Student: An arginine on one strand of this target, a DUF4440 domain-containing protein from Actinomycetota, offers both a charge and a long side chain to rest against. How does a nanobody use it?

The target is: MTTAAQNQEIAAIEAVIADAQTLQLDVDGYTGLLDEDVSVINFFGRRVRGRDNLRTIMREAMASPLADVRTTHEVVDVRLVRPDVALVAVVKHVFDEREGADPLHADRGMMTFVLLKEQGRWLISSAQTTPIKAS

The starting nanobody is: EVQLVESGGGLVQPGGSLRLSCAASGFTIGAYDSAWYRQAPGKGRELVAGIDYDGSTYYADSVKGRFTISRDNAKNTLYLQMNSLRPEDTAVYYCAATLLGDETSPPLEHWGQGTLVTVSS

Folding the sequences together gives this model.
Amino acid sequence: MTTAAQNQEIAAIEAVIADAQTLQLDVDGYTGLLDEDVSVINFFGRRVRGRDNLRTIMREAMASPLADVRTTHEVVDVRLVRPDVALVAVVKHVFDEREGADPLHADRGMMTFVLLKEQGRWLISSAQTTPIKAS
Amino acid sequence: EVQLVESGGGLVQPGGSLRLSCAASGFTIGAYDSAWYRQAPGKGRELVAGIDYDGSTYYADSVKGRFTISRDNAKNTLYLQMNSLRPEDTAVYYCAATLLGDETSPPLEHWGQGTLVTVSS
Repeated sequence: MTTAAQNQEIAAIEAVIADAQTLQLDVDGYTGLLDEDVSVINFFGRRVRGRDNLRTIMREAMASPLADVRTTHEVVDVRLVRPDVALVAVVKHVFDEREGADPLHADRGMMTFVLLKEQGRWLISSAQTTPIKAS
Repeated sequence: EVQLVESGGGLVQPGGSLRLSCAASGFTIGAYDSAWYRQAPGKGRELVAGIDYDGSTYYADSVKGRFTISRDNAKNTLYLQMNSLRPEDTAVYYCAATLLGDETSPPLEHWGQGTLVTVSS
């Protein structure tokens, strides 16, 4: 893969991660970034397997006070480890604007995303978050 | 309005059986990880059995083989079948449902008010 082709792939991968932030309150838009058999593991070690399962959980979350929690993604590193496999390190920043909310356990998390290129599109196949303890 | 309402508690003899029900309203219980907890007088609340959103189940050692947790997503209801009941199973039983929220916020939890189970001669 040439350097120009590699840069095009990195830009496409970064766009998916940016879209994940932009679409975080759009259940159909966000889940459209995931492959069908996605694995998501949150700060508390709970795993949701499957795009349809995640969609159901996200719809419930959007109908609850959790809809007032916003996040941003700060990309730290993108590694194109195969022509069709990428690892992305992201710091997720969490802003909890809920009234009466309990204090955050952590306001940041270190994420690893695994993306697979399928039929010309980069899709999120795995996302896992480890909390970065608040000082 | 979000609610969990337990029912099916009562007085039962040792060796008997009860089926607890927990009806959920205002949310979809199948999206949640759900569990039964119990609290005996003078003791802390302890996990009895859980069923995750994907149907995976787990049990406290003290109830394995005697209790069965289940969920009927069409009826939005969680169940606990309790067989071979013993006096030490006497407690208030609570159902709880936890939505796996994103990341760093405390999970969204719903709790019922509890139903009393008394196992005595």

Tutor: That is target R46, which forms salt bridges with binder D33 and D52. Nearby, the binder's CDR1 loop meets the target helix carrying E60. All structures and binding outcomes here are computed, not measured. We compare each mutant with the template, the best design so far.

Student: What do Y32L and D33W in CDR1 do to binding?

Tutor: They impair predicted binding. In the template, binder Y32 rests on target E60 and binder D33 pairs with target R46. Losing that charge pair may hurt, but the mutant has no reliable pose to check.

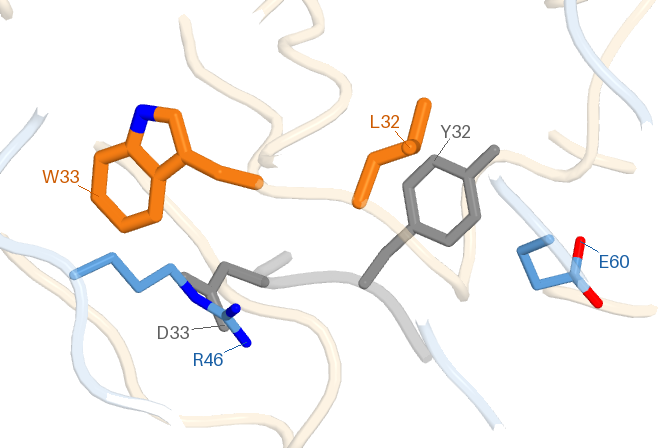
Y32L and D33W beside target R46 and E60, with old side chains gray, new ones orange and target residues blue. Throughout, dashed lines are the polar contacts of just the one model drawn; a bond that most other predictions lack is treated as absent in the text.

Student: Which binds more strongly, A31L or the template?

Tutor: The template, by prediction. Binder A31 sits against target E60. Leucine may be too bulky there, though its placement is uncertain.

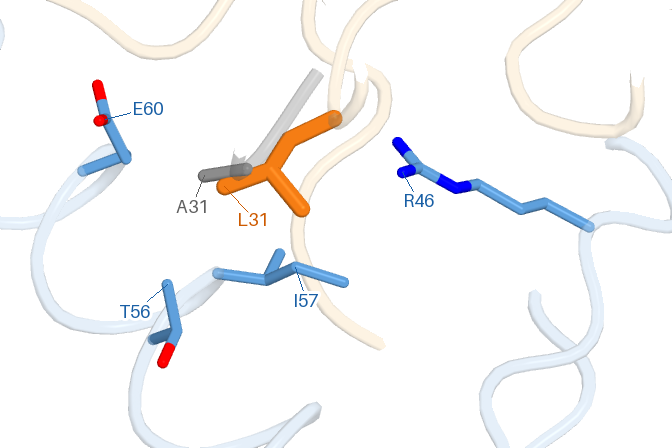
A31L near target T56, I57 and E60.

Student: How does F27W with Y32I compare in affinity?

Tutor: It is predicted to fall short. Binder F27 only grazes target E60, while binder Y32 lies against it. With no trustworthy model of the mutant complex, neither swap can be singled out.

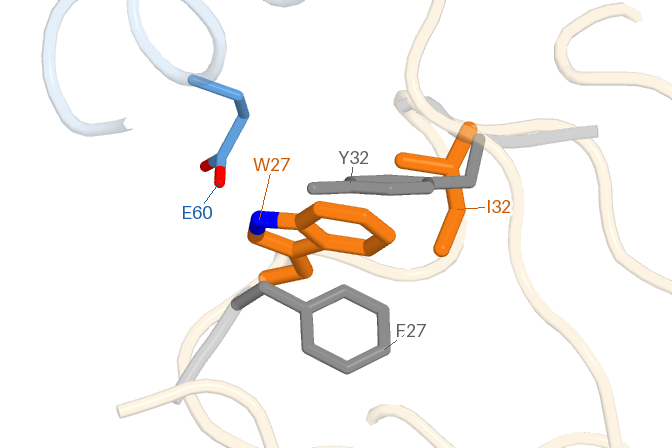
F27W and Y32I beside target E60.

Student: Might T28K with L100E bind more poorly?

Tutor: Yes, poorer binding is expected. Binder T28 hydrogen-bonds to target E60, and L100 in CDR3 leans on target R46. The new charges look complementary on paper, yet no convincing pose emerges.

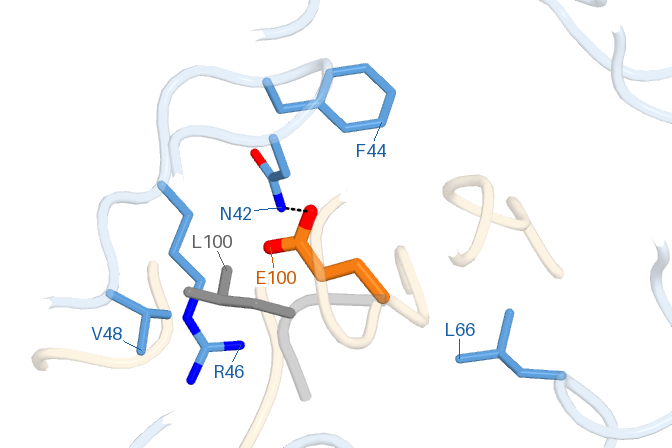
L100E among target N42, F44 and R46.

Student: Is Y53Q with L100Q expected to bind less well than the template?

Tutor: Yes, weaker binding is predicted. Y53 in CDR2 covers target V48, N53 and I57 and hydrogen-bonds to the backbone of R47 and R49. The glutamines plausibly offer too little nonpolar surface, although their contacts are unresolved.

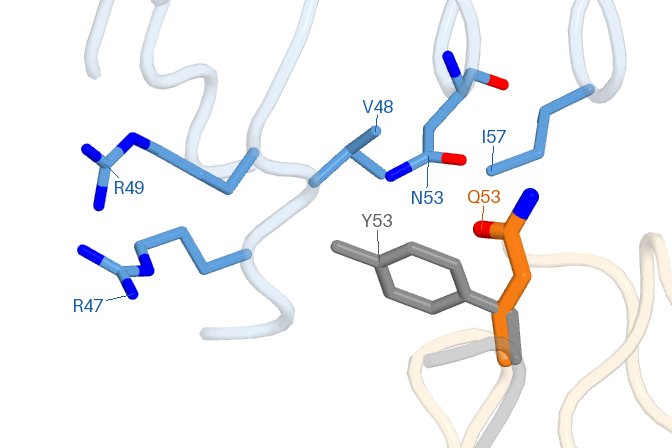
Y53Q overlaid on the template's pose, near target V48, N53 and I57.

Student: T104S with S105P in CDR3: good idea or bad?

Tutor: Predicted binding drops. Binder T104 touches target F43 and V94, while binder S105 just brushes target F44, L66 and V69. The swaps remove a methyl group and restrict the backbone, but without a dependable pose the cause stays open.

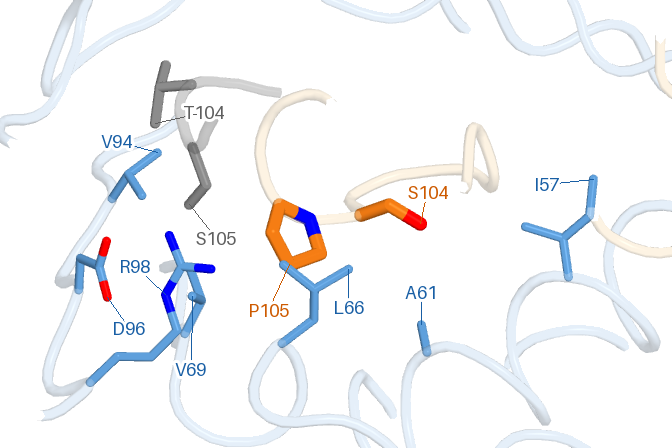
T104S and S105P overlaid on the template's pose, near target L66, V69 and V94.

Student: What is the effect of Y53D with L108I?

Tutor: It impairs modelled binding. The binder loses the ring lying on target V48 and I57 and reshapes the side chain touching target L66. Either could matter, and where the replacements settle is unclear.

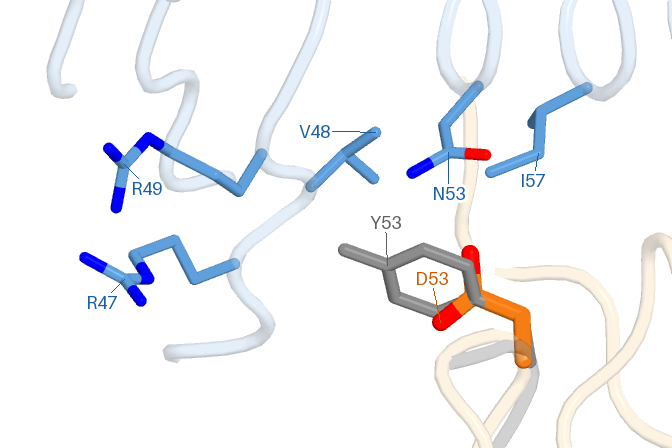
Y53D overlaid on the template's pose, near target R47, V48 and R49.

Student: Rank L99G against the template.

Tutor: The template is predicted to bind more strongly. Binder L99 lies along the target helix at I57, E60 and A61. The mutant cannot be placed confidently, but glycine presumably leaves that surface uncovered and loosens CDR3.

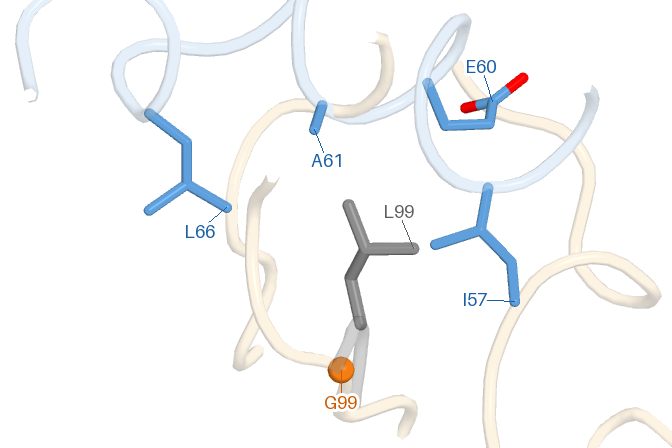
L99G overlaid on the template's pose, near target I57, E60 and A61.

Student: How does Y32K compare?

Tutor: Its computed affinity falls short. Lysine could in principle pair with target E60, but no firm pose supports that. The tyrosine's broad ring may suit this spot better than a flexible charge.

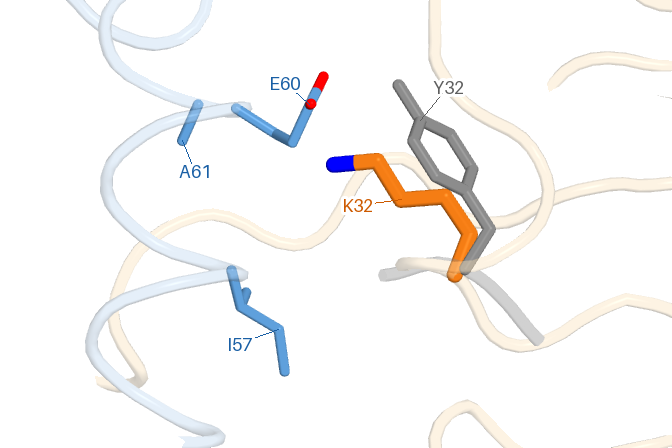
Y32K beside target I57, E60 and A61.

Student: Might L99Y bind more poorly?

Tutor: Yes, that is expected. Leucine's contacts with the target helix give way to an uncertain arrangement. Since glycine also loses, the position seems to prefer a medium-sized hydrophobic side chain.

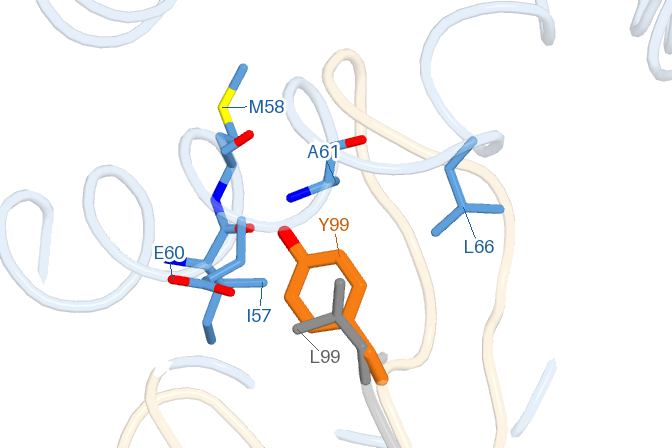
L99Y overlaid on the template's pose, near target I57, A61 and L66.

Student: Would G101H with D102P be expected to bind less well?

Tutor: No, better binding is predicted, and this mutant becomes the template. Binder G101 hardly reaches target N42 and L66, and binder D102 only skims target T71. Now the histidine meets target A61 and the proline nestles against target V40, L54 and M58. Binder L99, E103 and T104 also gain contacts with target L66, Y30 and V69, respectively. A stiffer loop covering hydrophobic surface may explain the gain, but the credit belongs to the pair.

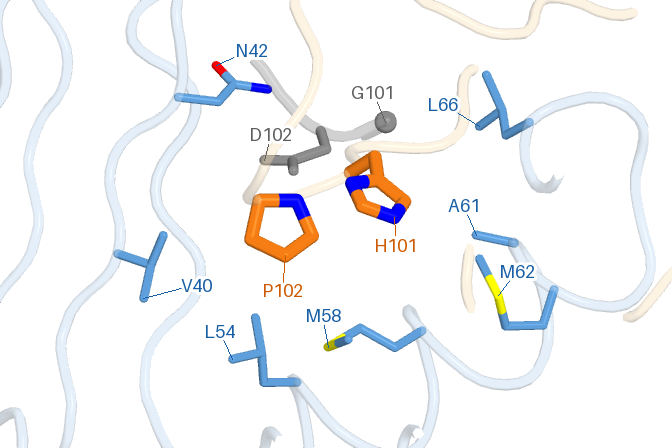
G101H and D102P near target V40, L54, M58 and A61, with the old binder overlaid on the new pose.

Student: P106A: good idea or bad?

Tutor: Predicted affinity rises, so the swap joins the template. The binder's proline touches target V69, D96 and R98, whereas alanine keeps only V69. Those contacts do not explain the gain; perhaps a freer backbone lets CDR3 settle better.

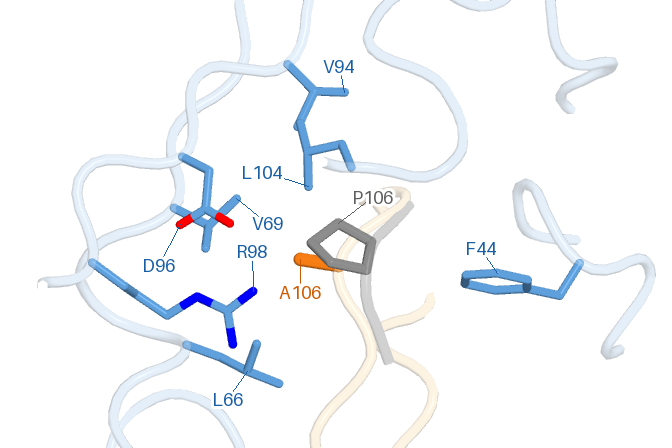
P106A near target V69, D96 and R98.

Student: What does P107Y do?

Tutor: It enhances predicted binding and is carried forward. Like proline, tyrosine rests on target F44 and makes a backbone hydrogen bond to target R98. Elsewhere, binder Y53 gains a hydrogen bond to the target's R47 backbone and binder T104 reaches target V94, while binder H101 and P102 lose target A61 and M58, respectively. The benefit may come from this wider readjustment.

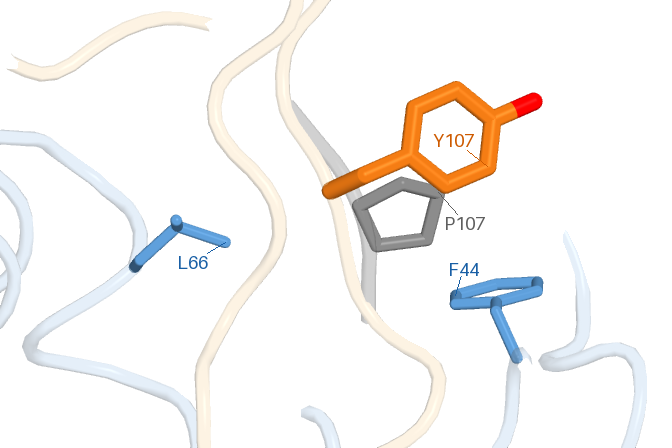
P107Y beside target F44 and L66.

Student: Which is stronger, L100S with P102I or the template?

Tutor: The template, by a large predicted margin. Binder L100 presses on target F44 and R46; serine keeps F44 and hydrogen-bonds to N42 and R46. Binder P102 touches target L54 and I57; isoleucine also reaches M58 and strand residues including V40 and V48. However, the pose shifts. Despite fresh contacts elsewhere, binder D33 loses its salt bridge to target R46, and binder Y53 loses target V48 and R49. Local gains seem to cost more valuable interactions.

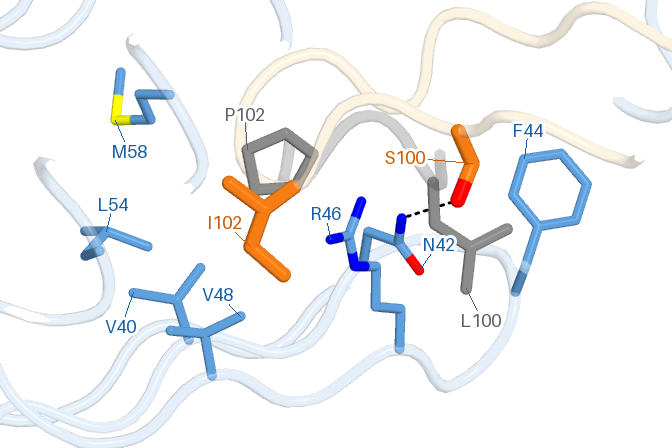
L100S and P102I among target N42, F44, R46 and L54.

Student: How does Y53M with L99V compare?

Tutor: Its predicted affinity falls far short. Methionine keeps target R46 and I57 but loses V48, N53 and the tyrosine's hydrogen bonds to the target backbone. The shorter valine keeps target L66 but loses E60 and A61. Both losses probably contribute.

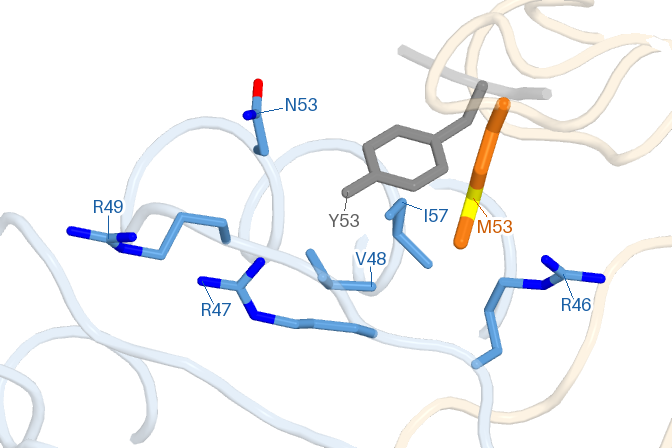
Y53M near target R46, V48, N53 and I57.

Student: Might T28S bind more poorly?

Tutor: No, similar binding is expected, and the template stays. Serine retains the backbone hydrogen bond to target E60 but loses threonine's side-chain one, which apparently adds little.

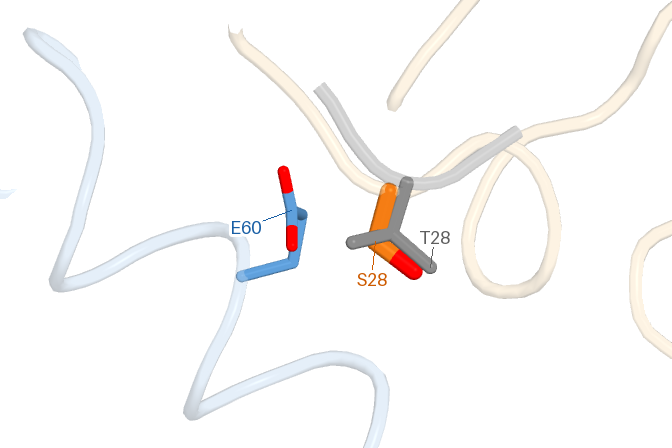
T28S beside target E60.

Student: Is Y32I alone expected to bind less well than the template?

Tutor: Yes, weaker binding is predicted. Tyrosine lies against target E60, whereas isoleucine scarcely reaches it. Together with the lysine mutant, that suggests the ring's shape matters.

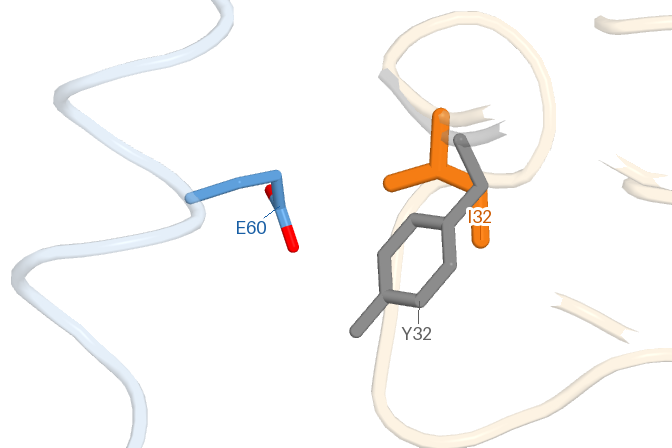
Y32I beside target E60.

Student: T28S with T104S: good idea or bad?

Tutor: Neither, really. Predicted binding holds steady, and the template is unchanged. Binder S28 again keeps only the backbone bond to target E60, while binder S104 keeps target V94 and loses V69. Both threonine methyl groups seem dispensable here.

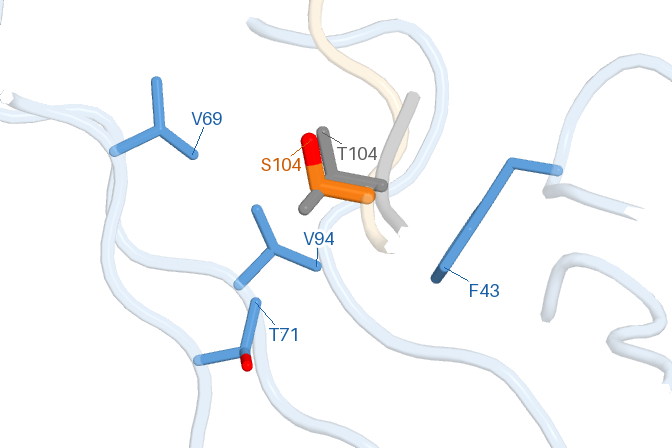
T104S near target F43, V69 and V94.

Student: Which design ranks highest overall?

Tutor: The one carrying G101H, D102P, P106A and P107Y. It is predicted to bind far better than the start, with a confidently modelled interface.

Its sequence is: EVQLVESGGGLVQPGGSLRLSCAASGFTIGAYDSAWYRQAPGKGRELVAGIDYDGSTYYADSVKGRFTISRDNAKNTLYLQMNSLRPEDTAVYYCAATLLHPETSAYLEHWGQGTLVTVSS

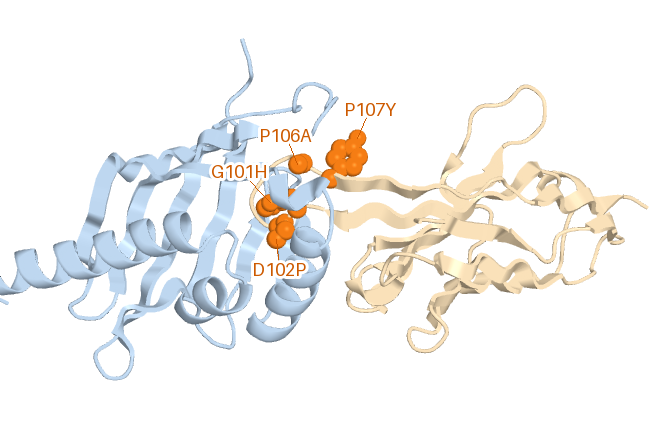
The whole final complex, with the target pale blue, the binder pale orange and side chains that differ from the start as orange spheres.

Student: So what does this target want from a binder?

Tutor: The predictions favor tyrosine at binder position 32, against target E60, and at 53, where it combines packing with hydrogen bonds to a target strand. They favor leucine at 99, against the helix. Binder D33 and L100 seem worth keeping around target R46, though they, like binder Y53, change only in paired swaps.

Further along CDR3, they favor H101 and P102 together on hydrophobic target surface, alanine at 106, and tyrosine at 107 against target F44. Binder E103 pairs with target K92, although no mutant tests it. Threonine or serine serves at binder positions 28 and 104.

They argue against leucine at binder position 31, losing the ring at 32, glycine or tyrosine at 99, and proline at 106 or 107. They also discourage adding CDR3 contacts at the expense of the salt bridge to target R46 and the tyrosine's hold on that strand.